# Substitutions in a minibinder against a Campylobacter YopX domain protein

The target was a YopX protein domain-containing protein from Campylobacter.

Target sequence, possibly a single domain of the protein: MKLKDFDFRIADKEKARDYIYHFDPKKFMEKMLIDTSLYETLELELWSGVCDKRGFRIYEGDIIECEAKITGLYKKVRGSVIFKDRCFYVLVNKDIYKLNTLLNIKLLGNIHEKKELLKD

Starting minibinder sequence: MSIKKKKKSEVTEEDLLRPPGPHTNGAERIAEKLAKKPNATGEEIKQIIKEVLKEIAEAAEKEYKEFQGFKDMKEVRETYRELKKKQ

Folding the sequences together gives this model.
């Protein structure tokens, strides 16, 4: 992974909160002074290297709509982005699909704010 | 290190939010650690980022105590809250 292509966000997994896009030391200092539980709830979500059709970066924990090849045909699916076994996938119910094989990706939200989007 | 020593009563919001001197750019520190692990996995990368964030927090606490006269982080946070009330 090249450093210049590296990106991540910090999420409070209990509060579905302000994400830090691109590391910003000054913003981190402020969060450290405001949120005494930051280290207990800190979660890092890596950028997948993929953007949606509008140019938004897709991170771990994002919820996307896309087209996946199922039984030889592309079908519209919705799922959450996960990192597993050194690869990024979309989890659709109990099935996983490699993120880099998906078409027409649209960012819908993330599991911290809009988990209801994943209901069957 | 160019941090001006101050009494607690003279500390500003900017003084508290300034990243600590030896860790002026966390991205450079992350880059140094990643250069030593060119095949790092995503989990190893996350661990490196967490180490750097911890280093920044620890360096900040040291600077608050040594150069700004704070006893502990509780006192720092109380002072920050008071400074925010002025706004």

All structures and outcomes described here were predicted by computation, not measured.

## Round 1: R18K/K46A/R77Q

The starting design was the first baseline. Its Lys46 formed a salt bridge with target Glu60, hydrogen-bonded to the Leu44 backbone and lay against Leu44 and Leu46. Binder Arg77 bonded to the target's Met32 backbone and touched Leu33 and Thr36, while Arg18 grazed target Met29.

The variant ranked worse and was dropped. Gln77 found a backbone hydrogen bond at target Leu33, but Lys18 had no stable partner and Ala46 only brushed target Leu44. Stripping away the Lys46 interactions was probably the main cost.

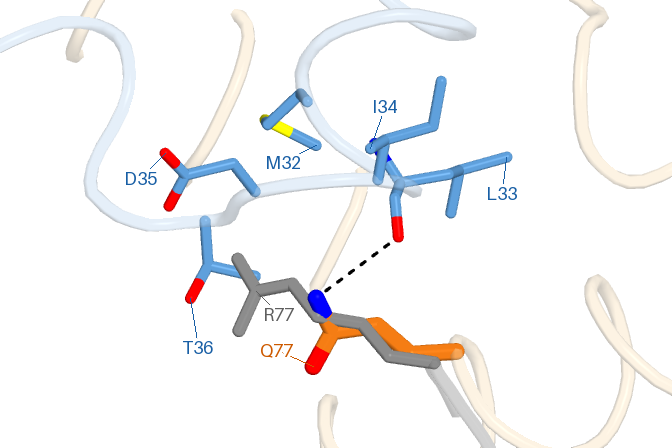
R77Q near target Met32, Leu33 and Thr36, with the old side chain in gray, the new one in orange and target residues in blue. The close-ups each come from a single predicted structure, whose polar contacts are dashed; the description keeps to bonds found in a majority of the models.

## Round 2: R18Q/L34N/E43Y

These binder positions were peripheral: Arg18 and Glu43 skimmed target Met29 and Phe83, respectively, and Leu34 made no consistent contact.

The substitutions were predicted to be neutral, and the baseline stayed. Gln18 and Tyr43 kept the same faint contacts, and Asn34 just reached target Met1 and Phe6. Apparently little was gained or lost at these edges.

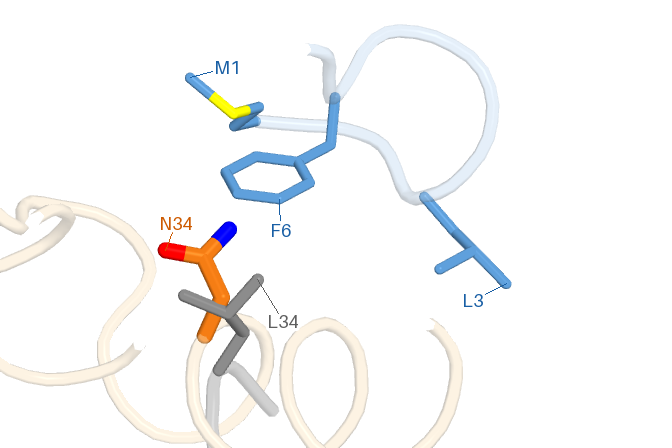
L34N beside target Met1, Leu3 and Phe6.

## Round 3: R18L/K46Q

Leucine replaced the binder's loop residue Arg18, near target Met29. Glutamine replaced Lys46, the helix 3 partner of target Glu60.

Predicted affinity decreased, so neither was kept. Leu18 leaned on target Lys26, while binder Pro19 and Pro20 lost their contacts. Gln46 preserved the hydrogen bond and packing with target Leu44, but lost Leu46 and the salt bridge. This suggested that hydrogen bonding could not stand in for the positive charge.

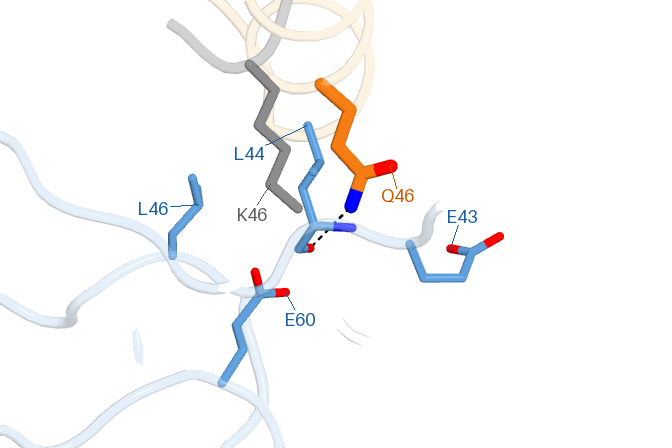
K46Q with target Leu44, Leu46 and Glu60.

## Round 4: L53Q/Y80T

Binder Leu53, in helix 3, rested against target Phe23 and Phe28. Tyr80, in helix 4, hydrogen-bonded to target Glu30 and lay against it and Leu33.

The pair was predicted to be strongly deleterious and was discarded. The binder could not be placed reliably, leaving no new contacts to inspect. Plausibly, a polar amide suited the aromatic patch poorly and threonine lacked tyrosine's reach.

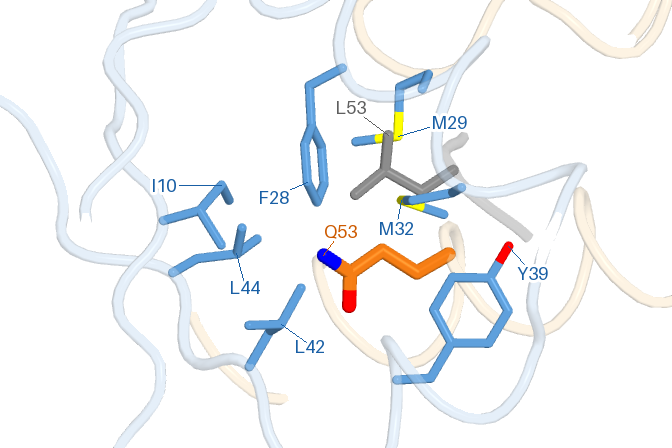
L53Q among target Phe28, Met32, Tyr39 and Leu42.

## Round 5: L17Y/A31P

In the binder's helix 1, Leu17 touched target Met29 and Glu30. In helix 2, Ala31 met target Leu3.

This variant ranked far worse and was set aside. Tyr17 contacted target Lys26, Glu30 and Leu33 but not Met29, Pro31 lost target Leu3, and binder Arg77 lost its backbone hydrogen bond. Proline lacks the amide hydrogen needed within a helix, so it may have distorted helix 2, though the bulkier tyrosine could also have contributed.

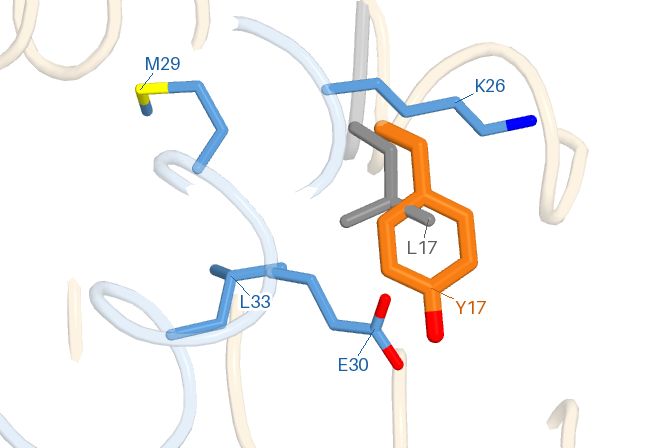
L17Y near target Lys26, Met29, Glu30 and Leu33.

## Round 6: L17S/Y64A

Both substitutions shortened binder side chains: Leu17, which lay on target Met29 and Glu30, and Tyr64, which covered target Leu33.

Predicted affinity fell sharply, and the baseline held. No dependable model of the complex emerged. The small replacements probably left the nonpolar face of this target helix poorly covered.

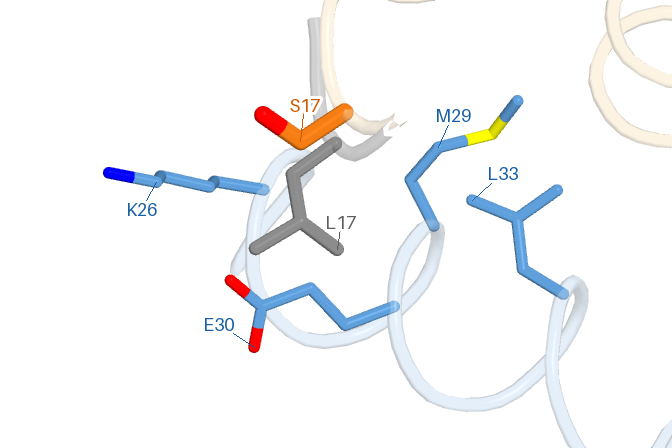
L17S facing target Met29 and Glu30.

## Round 7: L17F/I45R

Binder Leu17, next to target Met29 and Glu30, became phenylalanine. Ile45, which met target Met1 and Phe6 from helix 3, became arginine.

The combination was predicted to be very harmful and was rejected. With the binder's placement uncertain, the cause stayed open. A charge in a greasy site and a rigid ring in leucine's space were both candidates.

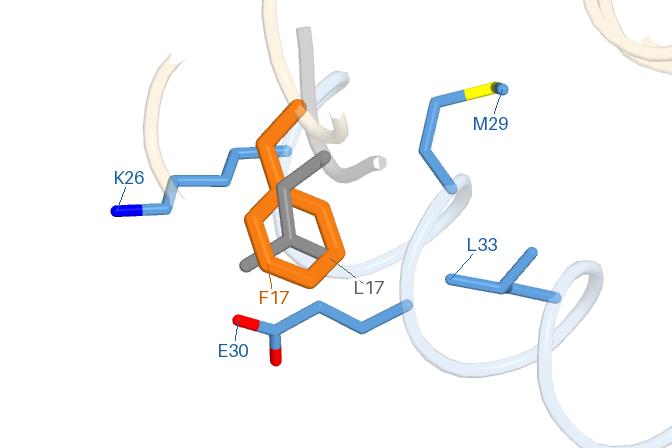
L17F alongside target Lys26, Met29 and Glu30.

## Round 8: N39L/Y80K

The binder's loop residue Asn39 had no regular partner, whereas Tyr80 engaged target Glu30 and Leu33.

The design ranked far below the baseline and was not retained. It had no convincing bound arrangement. Lysine might seem a natural partner for target Glu30, but the result hinted that charge could not replace the tyrosine ring. An effect of Leu39 on the loop was also possible.

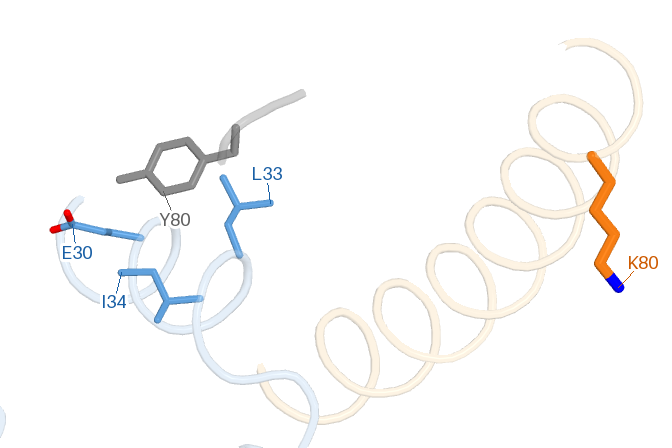
Y80K laid onto the earlier design's pose, near target Glu30, Leu33 and Ile34.

## Round 9: I56K/Y80M

Binder Ile56 sat in helix 3 against target Phe28. It was replaced together with Tyr80, the neighbor of target Glu30 and Leu33.

These substitutions were predicted to be highly deleterious and went no further. The complex could not be modelled with confidence. Lysine would have brought a charge to a nonpolar surface, while methionine offered neither tyrosine's flat ring nor its hydroxyl.

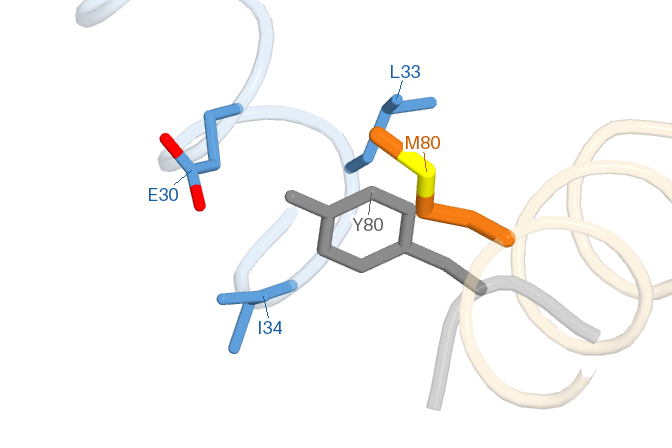
Y80M with target Glu30, Leu33 and Ile34.

## Round 10: A57I/Y80K

Ala57, in the binder's helix 3, touched target Met32 and Tyr39. It became isoleucine, while lysine again replaced Tyr80 beside target Glu30 and Leu33.

Predicted affinity decreased steeply, leaving the baseline unchanged. No trustworthy placement was found. Since Y80K had already featured in a large loss, this said little about isoleucine at position 57.

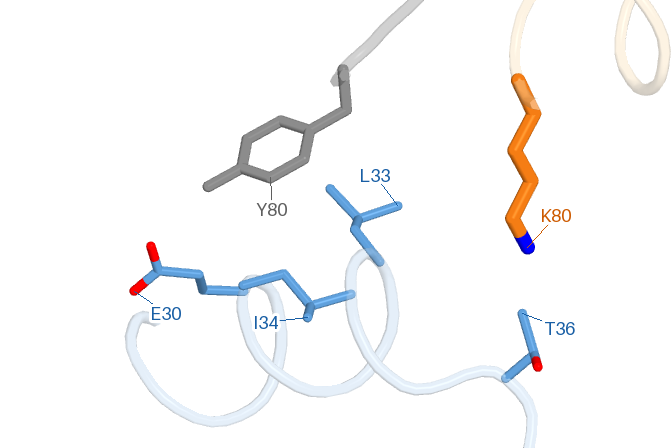
Y80K overlaid on the earlier design's pose, with target Glu30, Leu33 and Thr36.

## Round 11: A31F/L53M

Both swaps preserved nonpolar character. Binder Ala31 had contacted target Leu3, and Leu53 had contacted target Phe23 and Phe28.

The pair was predicted to be harmless, but brought no advantage and was not adopted. Phe31 added target Phe6 to its contacts, Met53 added target Phe8 and Leu42, and binder Ile30 reached target Phe23. Both sites seemed to tolerate other hydrophobic residues, though the contacts did not explain why extra packing brought no gain.

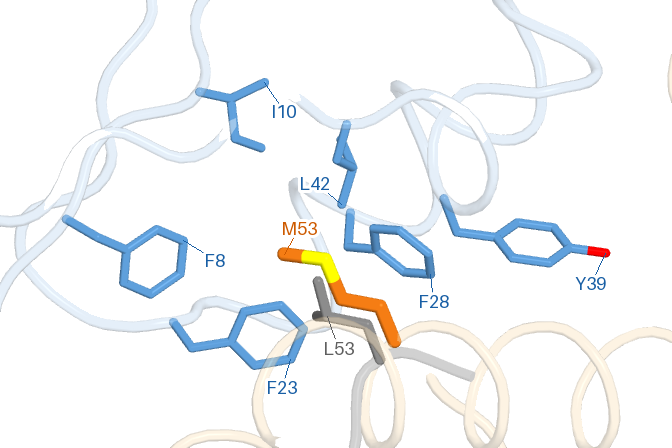
L53M among target Phe8, Phe23, Phe28 and Leu42.

## Round 12: A57L/R77Q

Binder Ala57 faced target Met32 and Tyr39. Arg77, in helix 4, bonded to the target's Met32 backbone and lay along Leu33 and Thr36.

The substitutions were predicted to be beneficial, and this design became the baseline. Leu57 kept alanine's partners and also reached target Phe28, while Gln77 retained the hydrogen bond and the Leu33 contact. Binder Ile45 traded target Met1 for Leu46, and Leu17 and Pro20 lost target Met29. Better filling of the hydrophobic space at position 57 was a likely explanation, although neither substitution was tested alone.

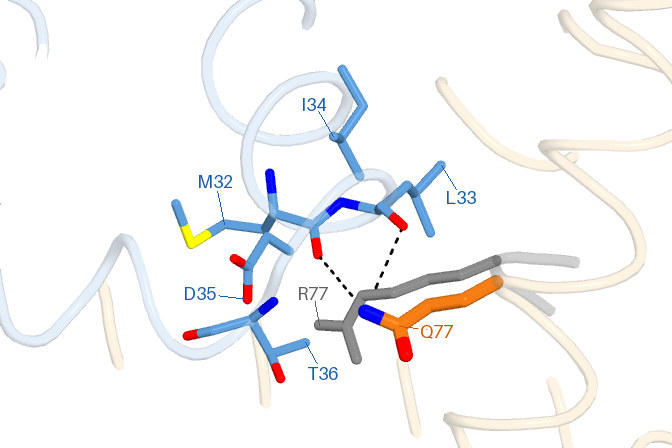
R77Q beside target Met32, Leu33 and Thr36.

## Round 13: N39D/Q77Y

In the new baseline, binder Asn39 made a backbone hydrogen bond to target Arg86. Gln77 bonded to the target's Met32 backbone and touched Leu33.

The variant ranked much worse and was dropped. Its position on the target was unresolved. Tyrosine may have been too bulky and stiff to approach the backbone as arginine and glutamine had, but the new charge in the loop could not be ruled out.

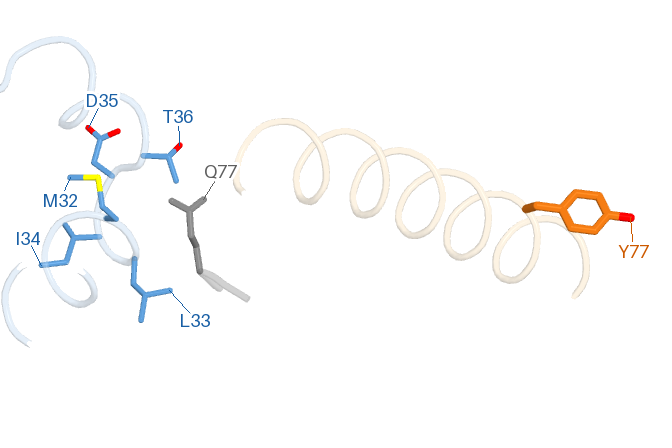
Q77Y laid onto the earlier design's pose, near target Met32, Leu33 and Thr36.

## Round 14: L34V/K46L

Binder Leu34 now rested on target Phe6, and Lys46 still engaged target Leu44, Leu46 and Glu60.

A large decrease in predicted affinity ruled this pair out. Val34 touched target Met1 instead. The new leucine at 46 still met both target leucines, but made neither the salt bridge nor the hydrogen bond, and packing gained elsewhere did not compensate. As in rounds 1 and 3, the loss pointed to lysine's charged tip.

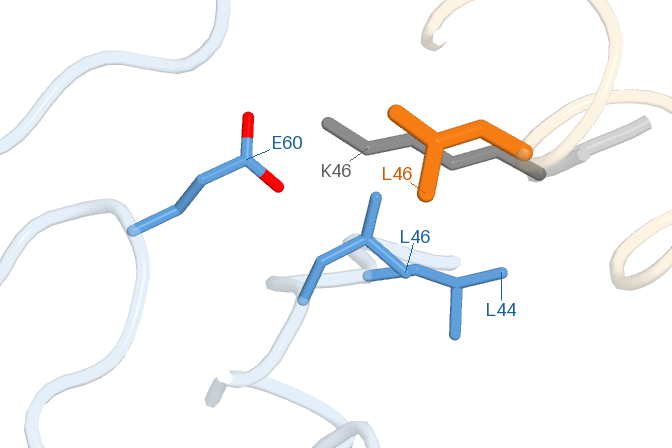
K46L with target Leu44, Leu46 and Glu60.

## Round 15: G26P/A31I

In the binder's helix 2, Gly26 and Ala31 made only glancing contact with target Phe23 and Leu3, respectively.

The variant ranked better, and both substitutions joined the baseline. Pro26 settled against target Phe23 and Pro25, and Ile31 against target Leu3 and Phe6. Proline is generally comfortable at the start of a helix, where position 26 lay. Added nonpolar contact probably helped, but Phe31 had reached the same partners in a neutral round, so bulk at 31 was not a sufficient explanation.

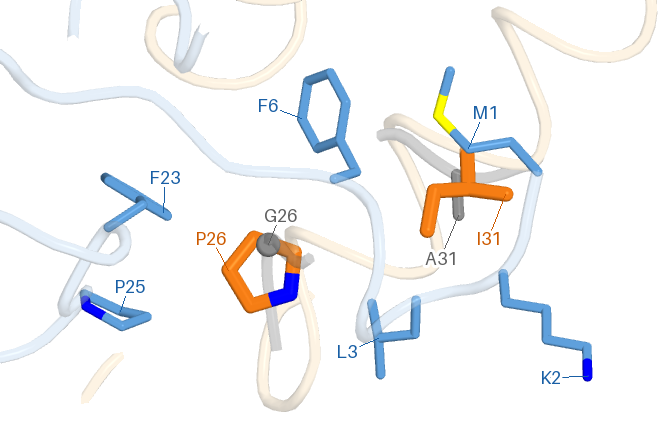
A31I and G26P near target Leu3, Phe6, Phe23 and Pro25.

## Round 16: E14R/L16A/G42R

Binder Glu14 formed a salt bridge with target Lys26. Leu16 brushed target Met29 and Leu33, and Gly42, at the start of helix 3, grazed target Phe83.

The set was predicted to be severely harmful and was discarded. No reliable complex was obtained. Arg14 might have repelled target Lys26, and Arg42 might have crowded a spot where glycine allowed a close approach.

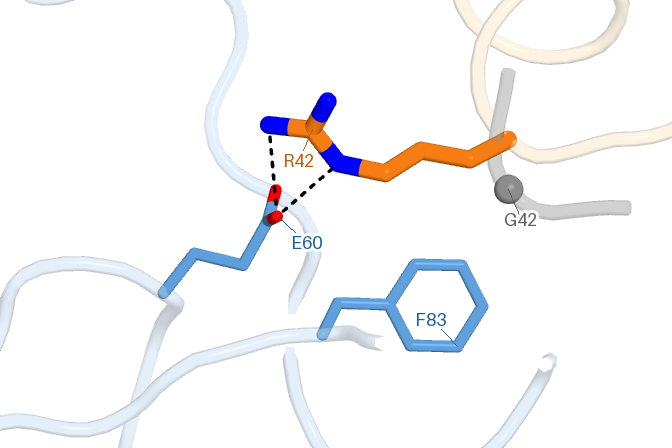
G42R with target Glu60 and Phe83.

## Round 17: L17Y/P26D/Y80M

Binder Leu17 lay against target Lys26 and Glu30, and Pro26 against target Phe23 and Pro25. Tyr80 bonded to target Glu30 and touched Leu33 and Ile34.

The design ranked far worse, so the baseline stood. The binder shifted in the model, with Val11 and Leu16 meeting target Leu107, Leu108 and Leu117 between them. Tyr17 and Met80 had no lasting contacts, and Asp26 only skimmed target His22 and Pro25. Changing several anchors at once probably undermined the original fit.

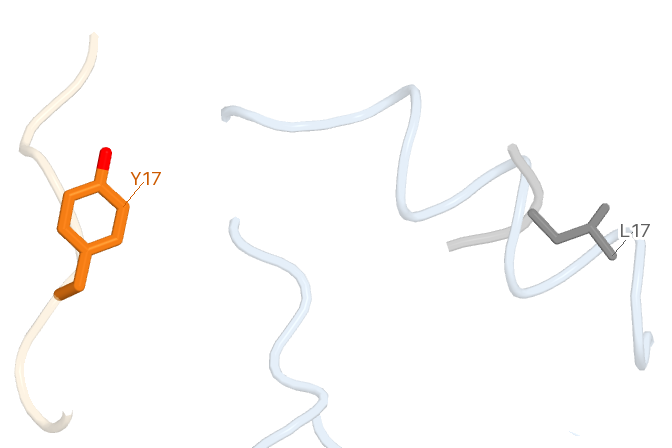
L17Y with the old binder laid onto the new pose, and no target residue close enough to draw.

## Round 18: L53N/Q77L

Binder Leu53 nestled among target Ile10, Phe23 and Phe28. Gln77 now bonded to the target's Leu33 backbone and touched Leu33 and Thr36.

Predicted affinity dropped greatly, and neither substitution was kept. The bound geometry was uncertain, but the chemistry suggested mismatches at both sites: asparagine put a polar group in a hydrophobic cluster, and leucine's side chain could not hydrogen-bond to the backbone.

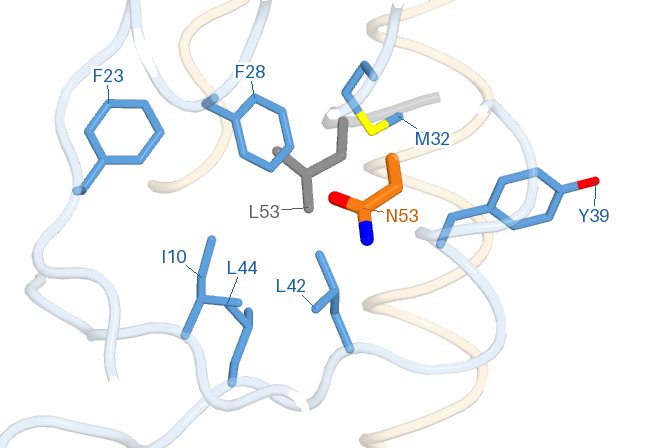
L53N among target Ile10, Phe23 and Phe28.

## Round 19: A27K/Q47A/I56Y

Binder Ala27 lightly touched target Leu3, and Gln47 had no persistent partner. Ile56 by now only skirted target Phe23 and Met29.

The combination was predicted to be helpful and became the baseline. Lys27 hydrogen-bonded to the target's Phe6 backbone, Tyr56 spread over target Pro25, Phe28 and Met29, and Ala47 stayed out of contact. Binder Leu17 and Leu57 picked up target Met29, and Gly42 formed a backbone-to-backbone hydrogen bond with target Asp85. Together these gains apparently outweighed the losses, which included binder Glu14's salt bridge to target Lys26.

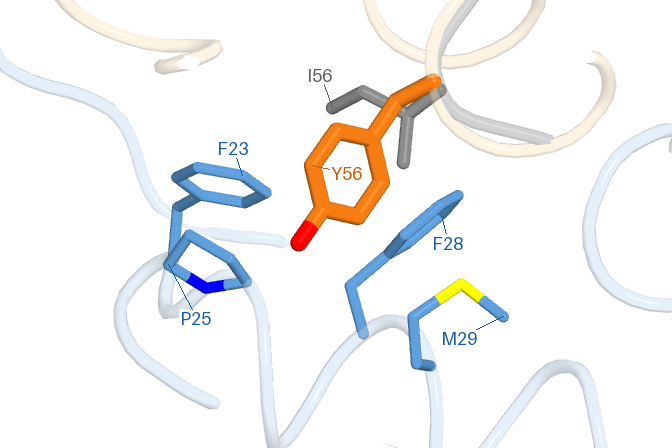
I56Y against target Phe23, Pro25, Phe28 and Met29.

## The final design: G26P/A27K/A31I/Q47A/I56Y/A57L/R77Q

The best design combined the substitutions from rounds 12, 15 and 19. It ranked far better than the start, and its interface was predicted with confidence.

Final sequence: MSIKKKKKSEVTEEDLLRPPGPHTNPKERIIEKLAKKPNATGEEIKAIIKEVLKEYLEAAEKEYKEFQGFKDMKEVQETYRELKKKQ

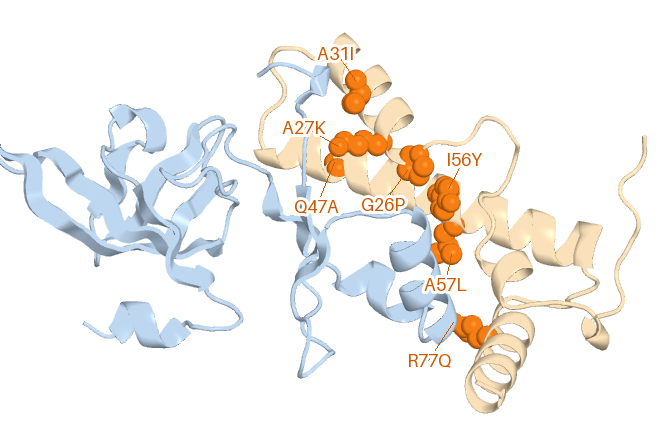
The whole final complex, with the target in pale blue, the binder in pale orange and side chains that differ from the start as orange spheres.

## What this target wanted from a binder

Substitutions always came in groups, so preferences at single positions remained inferences. Above all, the predictions favored a broad hydrophobic face on binder helix 3. Ile45 and Ile49 between them covered target Phe6, Phe8, Leu44 and Leu46. Leucine or methionine at 53, tyrosine at 56 and leucine at 57 suited the patch around target Phe23, Phe28, Met29 and Met32. From helix 2, Pro26 and Ile31 extended the coverage over target Pro25, Leu3 and Phe6.

Along the target helix bearing Met29, Glu30 and Leu33, the predictions favored keeping binder Leu17, Tyr64 and Tyr80. In the final model, Tyr80 still touched target Leu33 without its earlier hydrogen bond, suggesting a role for the ring itself. The favored polar anchors were Lys46 for target Glu60 and the Leu44 backbone, a flexible donor such as glutamine or arginine at 77, and possibly Lys27 for the target's Phe6 backbone.

The predictions argued against designs with charged or small polar residues at binder positions 45, 53 or 56, proline inside helix 2, aromatic or tiny residues at 17, leucine or tyrosine at 77, or any tested replacement of Lys46 or Tyr80.